Researcher: A tryptophan on a strand, surrounded by charged residues, marks this site on a DUF1488 domain-containing protein from a Deltaproteobacteria bacterium. The binder is an antibody Fv.

Target: MDVEFGADEWFDHQRRKIVWFSAVVDEKCIDCGISIEALADHFGAFHDNPLPAFRNHRERIREVAARLIRERRFEDDGTIVIRSADLLQH

Starting design: VH: QVQLQQPGAELVMPGASVKLSCKASGYTSTGFYFHWVKQRPGEGLEWIGEIDAFYGEINDNQKFKGKATLTVDKSSSTAYMQLSSLTSEDSAVYYCARTTSPASPGFTMAYWGQGTSVTVSS VL: DIQMTQSPSSLSASLGGKVTITCKASQDIDNQVAWYQHKPGKGPRLLIHYASRLQPGIPSRFSGSGSGRDYSFSISNLEPVDIATYYCLQYYDVDTFGAGTKLELK

How do they meet?

Modeller: Every structure here, and every gain, loss or lack of change, is computed rather than measured. Numbering is sequential along each chain; H: and L: mark the antibody's heavy and light chains, and target residues have no prefix. CDR-H3 lies against Trp10, Trp20 and Asp31, while CDR-H2 reaches Arg15, Asp76 and Asp77. The light chain's contacts include Asp8, His13 and Gln14.

Researcher: H:Tyr55 rests against Asp76 and Asp77, and L:Tyr92 touches and hydrogen-bonds to His13. What about arginine in place of H:Tyr55 with serine in place of L:Tyr92?

Modeller: That variant ranks lower than the start. The arginine forms a salt bridge with Asp77 but sits near the positive Arg16, while the serine only grazes His13 and Gln14. Charge repulsion or lost aromatic packing could be responsible.

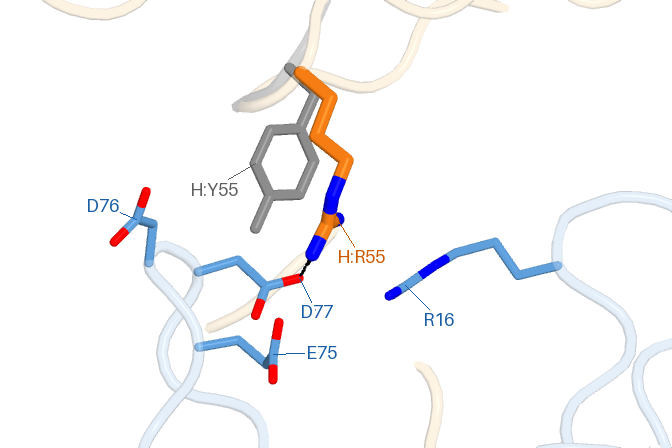
Arginine (orange) in place of H:Tyr55 (gray), with target Arg16, Glu75, Asp76 and Asp77 in blue. The close-ups each come from a single predicted structure, whose polar contacts are dashed; the discussion ignores those that don't recur across predictions.

Researcher: And tyrosine in place of H:His35, which hardly reaches Arg15?

Modeller: It is inferior to the start by the score. Contact with Arg15 stays marginal. Elsewhere, H:Asp52 pairs with Arg16, and H:Tyr55 trades Asp76 for Arg16. The larger ring may disturb its neighbours while adding little itself.

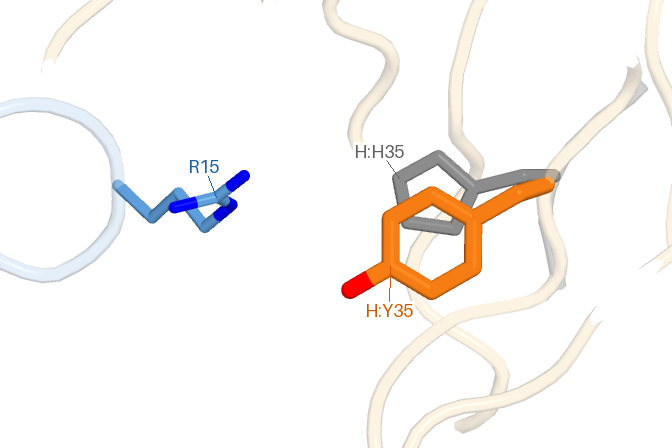
Tyrosine in place of H:His35, with target Arg15.

Researcher: L:Tyr91 hydrogen-bonds to Gln14 through its backbone. What does valine in place of L:Tyr91 do?

Modeller: It ranks higher and becomes the current lead. The bond to Gln14 persists, while H:Ser104 loses its backbone bond to Trp10. These contacts do not explain the gain.

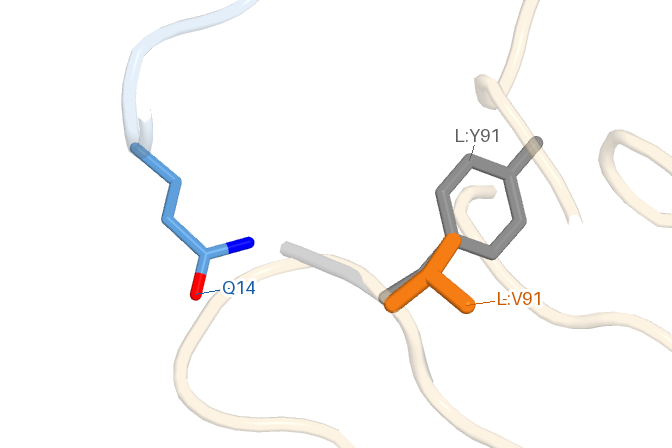
Valine in place of L:Tyr91, with target Gln14.

Researcher: Take asparagine in place of H:Gly31 and phenylalanine in place of H:Tyr33. The glycine shares a backbone hydrogen bond with Asp77, and the tyrosine lies against Arg15.

Modeller: The pair ranks lower than the current lead. Phenylalanine keeps the Arg15 contact. Asparagine bonds to target Asp31, but H:Thr30 and H:Ala103 lose their bonds to it. That may be a poor exchange, though neither substitution is isolated.

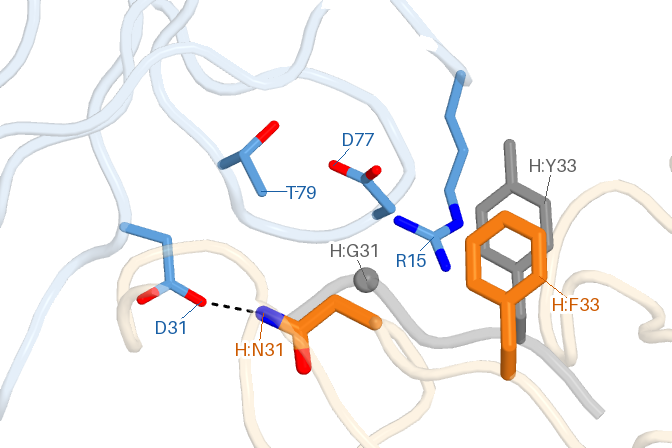
Asparagine in place of H:Gly31 and phenylalanine in place of H:Tyr33, with target Arg15, Asp31, Asp77 and Thr79.

Researcher: H:Gly106 just brushes Trp10. How does arginine in its place fare?

Modeller: It ranks far lower. The arginine only skims Glu9 and Trp10, and backbone bonds from H:Gly31 to Asp77 and H:Ala103 to Asp31 disappear. In this loop, it seems to add bulk without finding a charge partner.

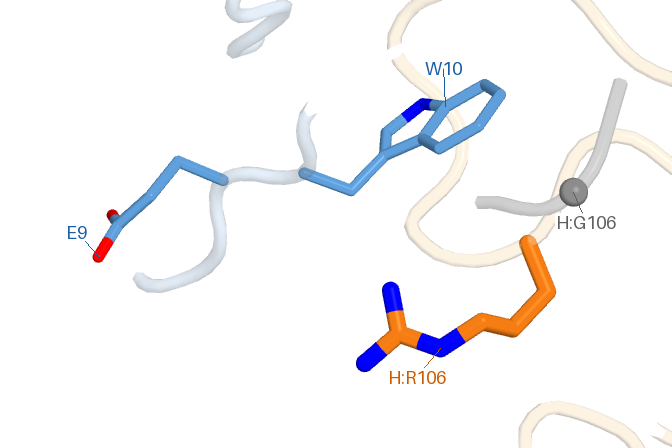
Arginine in place of H:Gly106, with target Glu9 and Trp10.

Researcher: What about asparagine in place of H:Ser104, which scarcely meets Trp10, with proline in place of H:Phe107, which contacts both Trp10 and Arg15?

Modeller: By the score, that is inferior. The asparagine's backbone bonds to Trp10, and proline still touches that ring, but it misses Arg15. Losing an aromatic face beside the arginine may matter, as may proline's constraint on the backbone.

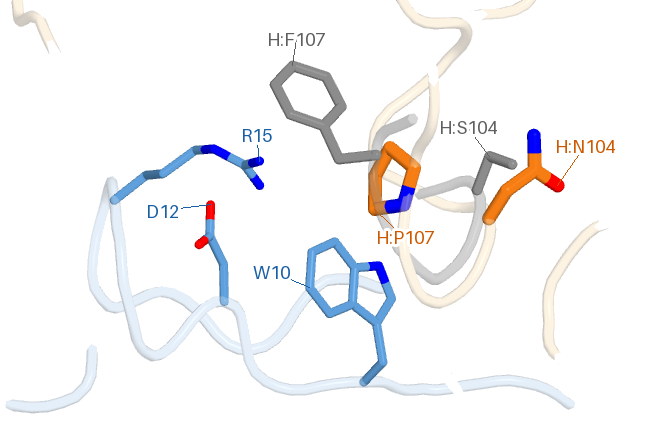
Proline in place of H:Phe107 and asparagine in place of H:Ser104, with target Trp10, Asp12 and Arg15.

Researcher: L:Arg53 makes a salt bridge with Asp8. What happens with asparagine in its place?

Modeller: The variant ranks lower. The shorter, neutral side chain has no lasting contact with the target. H:Phe32 picks up Thr79, but that apparently cannot make up for the lost charge pair.

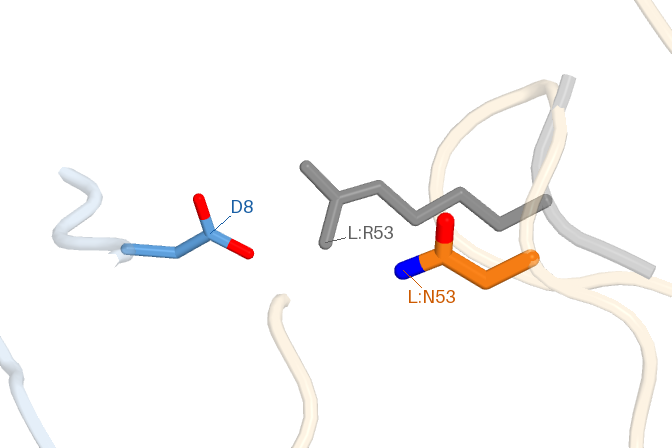
Asparagine in place of L:Arg53, with target Asp8.

Researcher: Consider proline in place of H:Ser29 and histidine in place of L:Tyr92. The serine grazes Asp77 and Gly78; the tyrosine leans on His13 and bonds to it through its backbone.

Modeller: Together they are far inferior by the score. Proline makes no stable contact, and histidine stays against His13 without the hydrogen bond. H:Ala103 also loses its bond to Asp31. Either substitution could be unsettling the loops.

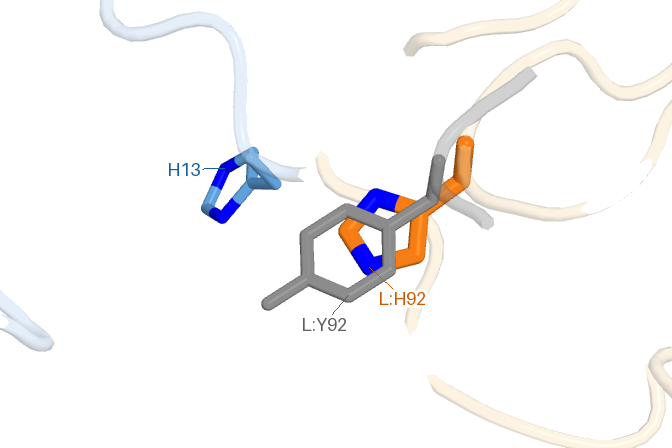
Histidine in place of L:Tyr92, with target His13.

Researcher: And tyrosine in place of H:Gly31, the glycine with the backbone bond to Asp77?

Modeller: This ranks higher, so H:Tyr31 joins L:Val91 in the current lead. The ring settles against Arg16, Trp20, Asp77 and Thr79. H:Thr30 and H:Tyr55 gain hydrogen bonds to Asp77, although H:Thr30 and H:Ala103 lose theirs to Asp31. Tyrosine probably fills space that glycine leaves empty.

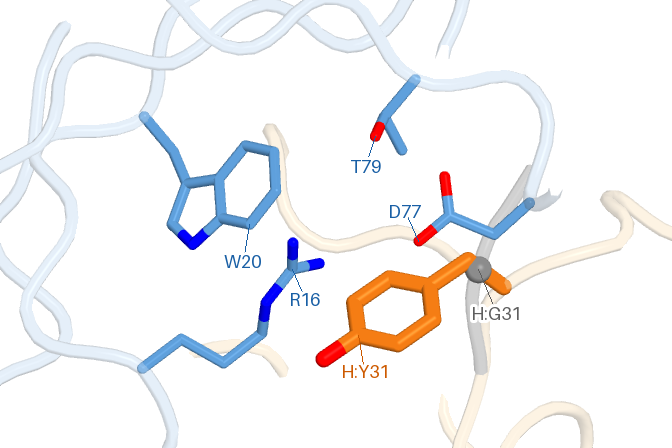
Tyrosine in place of H:Gly31, with target Arg16, Trp20, Asp77 and Thr79.

Researcher: With that ring reaching from Arg16 and Trp20 to Asp77 and Thr79, how does threonine in place of H:Tyr31 compare?

Modeller: It ranks lower. Threonine keeps Asp77 and Thr79 but gives up Arg16 and Trp20. Although CDR-H3 regains backbone bonds, the side chain seems too short to span the patch.

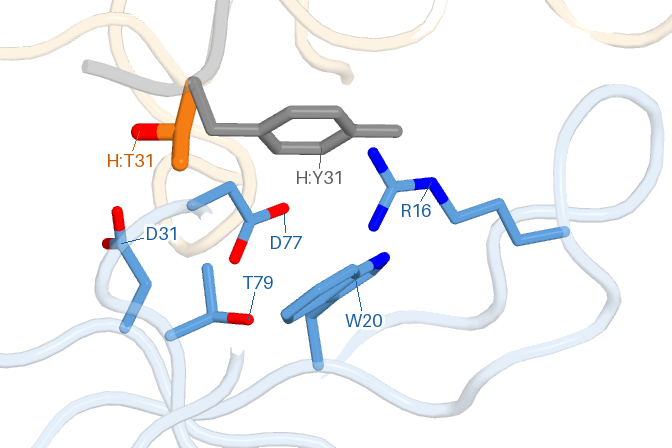
Threonine in place of H:Tyr31, with target Arg16, Trp20, Asp31, Asp77 and Thr79.

Researcher: H:Pro105 sits against Trp10, while H:Gly106 only skims Trp10 and Arg15. What about glycine in place of H:Pro105 with arginine in place of H:Gly106?

Modeller: The combination is superior by the score, and both enter the current lead. Arginine now forms a salt bridge with Asp8 and lies against Trp10. The glycine has no steady contact, and L:Gln32 and L:Tyr50 let go of Trp10. Since this arginine ranks far lower beside proline, glycine plausibly frees the loop to position it. However, the glycine never appears alone, and H:Tyr31 is also new since that comparison.

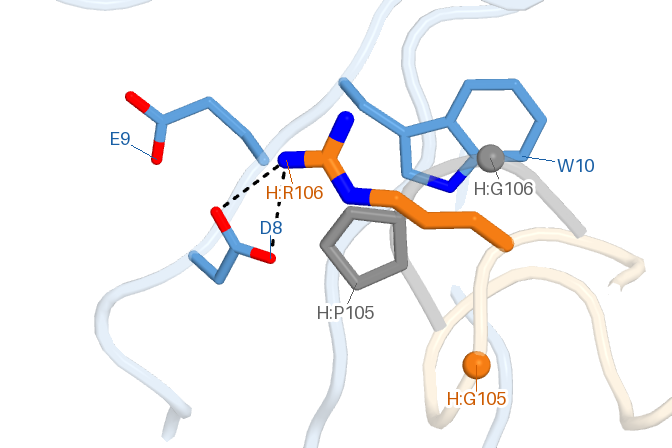
Arginine in place of H:Gly106 and glycine in place of H:Pro105, with target Asp8, Glu9 and Trp10.

Researcher: What does glycine in place of H:Phe54 do? That ring covers Asp76 and Asp77.

Modeller: The result ranks far lower. Glycine holds neither residue. Even an acidic loop offers backbone and methylene surface to a ring, and losing that packing is the likely cost.

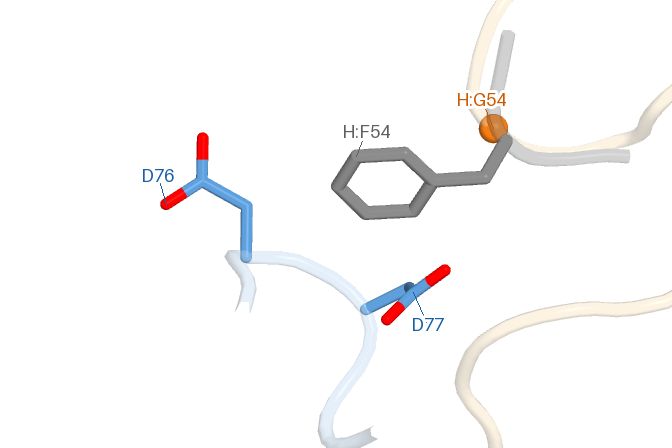
Glycine in place of H:Phe54, with target Asp76 and Asp77.

Researcher: And isoleucine in place of H:Arg106, which engages Asp8 and Trp10?

Modeller: Isoleucine is inferior by the score. It still meets Trp10, and L:Gln32 and L:Tyr50 return to that ring, but the salt bridge is gone. This suggests that arginine's charge contributes beyond its bulk.

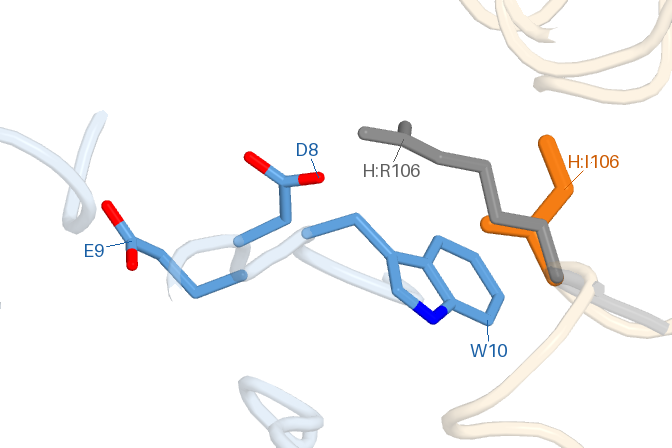
Isoleucine in place of H:Arg106, with target Asp8, Glu9 and Trp10.

Researcher: H:Tyr31 now hydrogen-bonds to Arg16 and touches Trp20, Asp77 and Thr79. How does glycine in its place fare?

Modeller: Reverting ranks lower. Glycine makes no lasting contact, and H:Thr30 and H:Tyr55 lose their bonds to Asp77. A new salt bridge between H:Asp52 and Arg16 seems insufficient compensation, so the tyrosine probably supports its neighbours as well as filling space.

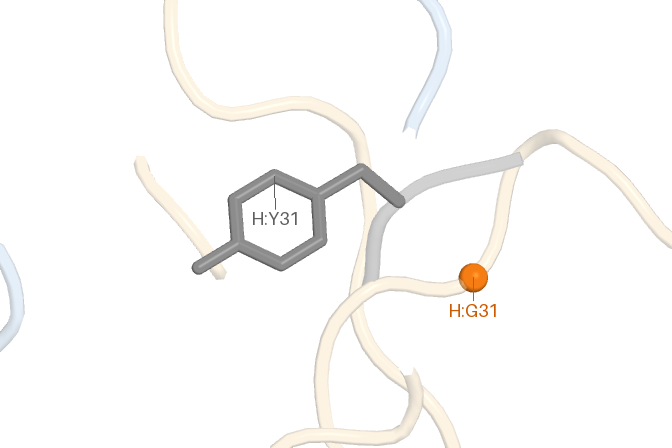
Glycine in place of H:Tyr31, with the previous binder overlaid on the new pose and no target residue near enough to draw.

Researcher: What about serine in place of H:Tyr55, which rests on Asp77 and hydrogen-bonds to it?

Modeller: By the score it is far inferior. Serine loses steady contact, and the bond from H:Thr30 to the Asp77 backbone goes too. A hydroxyl alone seems inadequate without the ring's reach and surface.

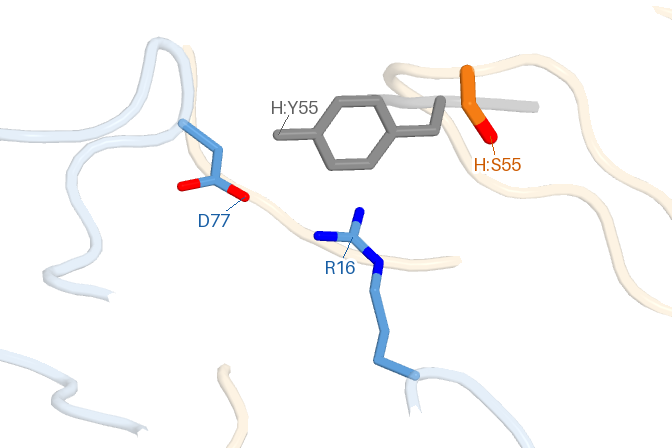
Serine in place of H:Tyr55, with target Arg16 and Asp77.

Researcher: Which design is best overall?

Modeller: The one with valine in place of L:Tyr91, tyrosine in place of H:Gly31, glycine in place of H:Pro105 and arginine in place of H:Gly106. It ranks far higher than the start, and its interface is predicted with confidence.

Final design: VH: QVQLQQPGAELVMPGASVKLSCKASGYTSTYFYFHWVKQRPGEGLEWIGEIDAFYGEINDNQKFKGKATLTVDKSSSTAYMQLSSLTSEDSAVYYCARTTSPASGRFTMAYWGQGTSVTVSS VL: DIQMTQSPSSLSASLGGKVTITCKASQDIDNQVAWYQHKPGKGPRLLIHYASRLQPGIPSRFSGSGSGRDYSFSISNLEPVDIATYYCLQVYDVDTFGAGTKLELK

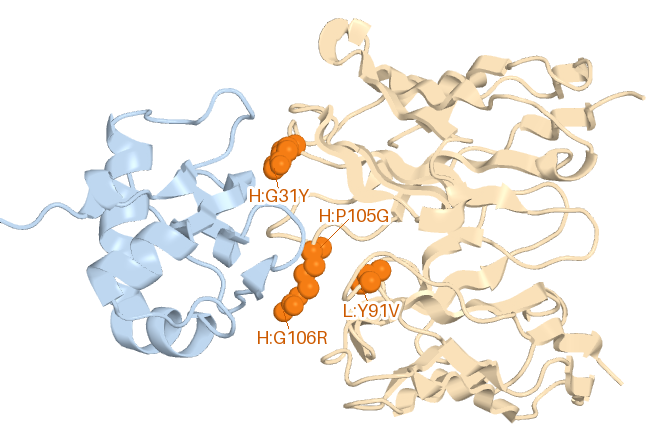
The whole final complex, with the target pale blue, the binder pale orange and side chains that differ from the start as orange spheres.

Researcher: So what does this target want from a binder?

Modeller: The predictions favor aromatic rings around the Asp77 loop: H:Tyr31 spanning across to Arg16 and Trp20, with H:Phe54 and H:Tyr55 covering the loop itself. They also favor positive charge at Asp8, from L:Arg53 and from H:Arg106 when flexible H:Gly105 precedes it. L:Val91 is preferred to tyrosine, for unclear reasons.

The best design retains H:Phe107 against Trp10 and Arg15, and L:Tyr92 against His13, though the evidence for both comes from paired substitutions. The salt bridge from H:Glu50 to Arg15 and the contacts of H:Ser101, H:Pro102 and H:Ala103 with Asp31 also carry the modelled interface, but those positions are never varied.

The predictions argue against shrinking the rings around Asp77, neutralizing either partner of Asp8, putting tyrosine in place of H:His35, or introducing H:Arg106 while H:Pro105 remains.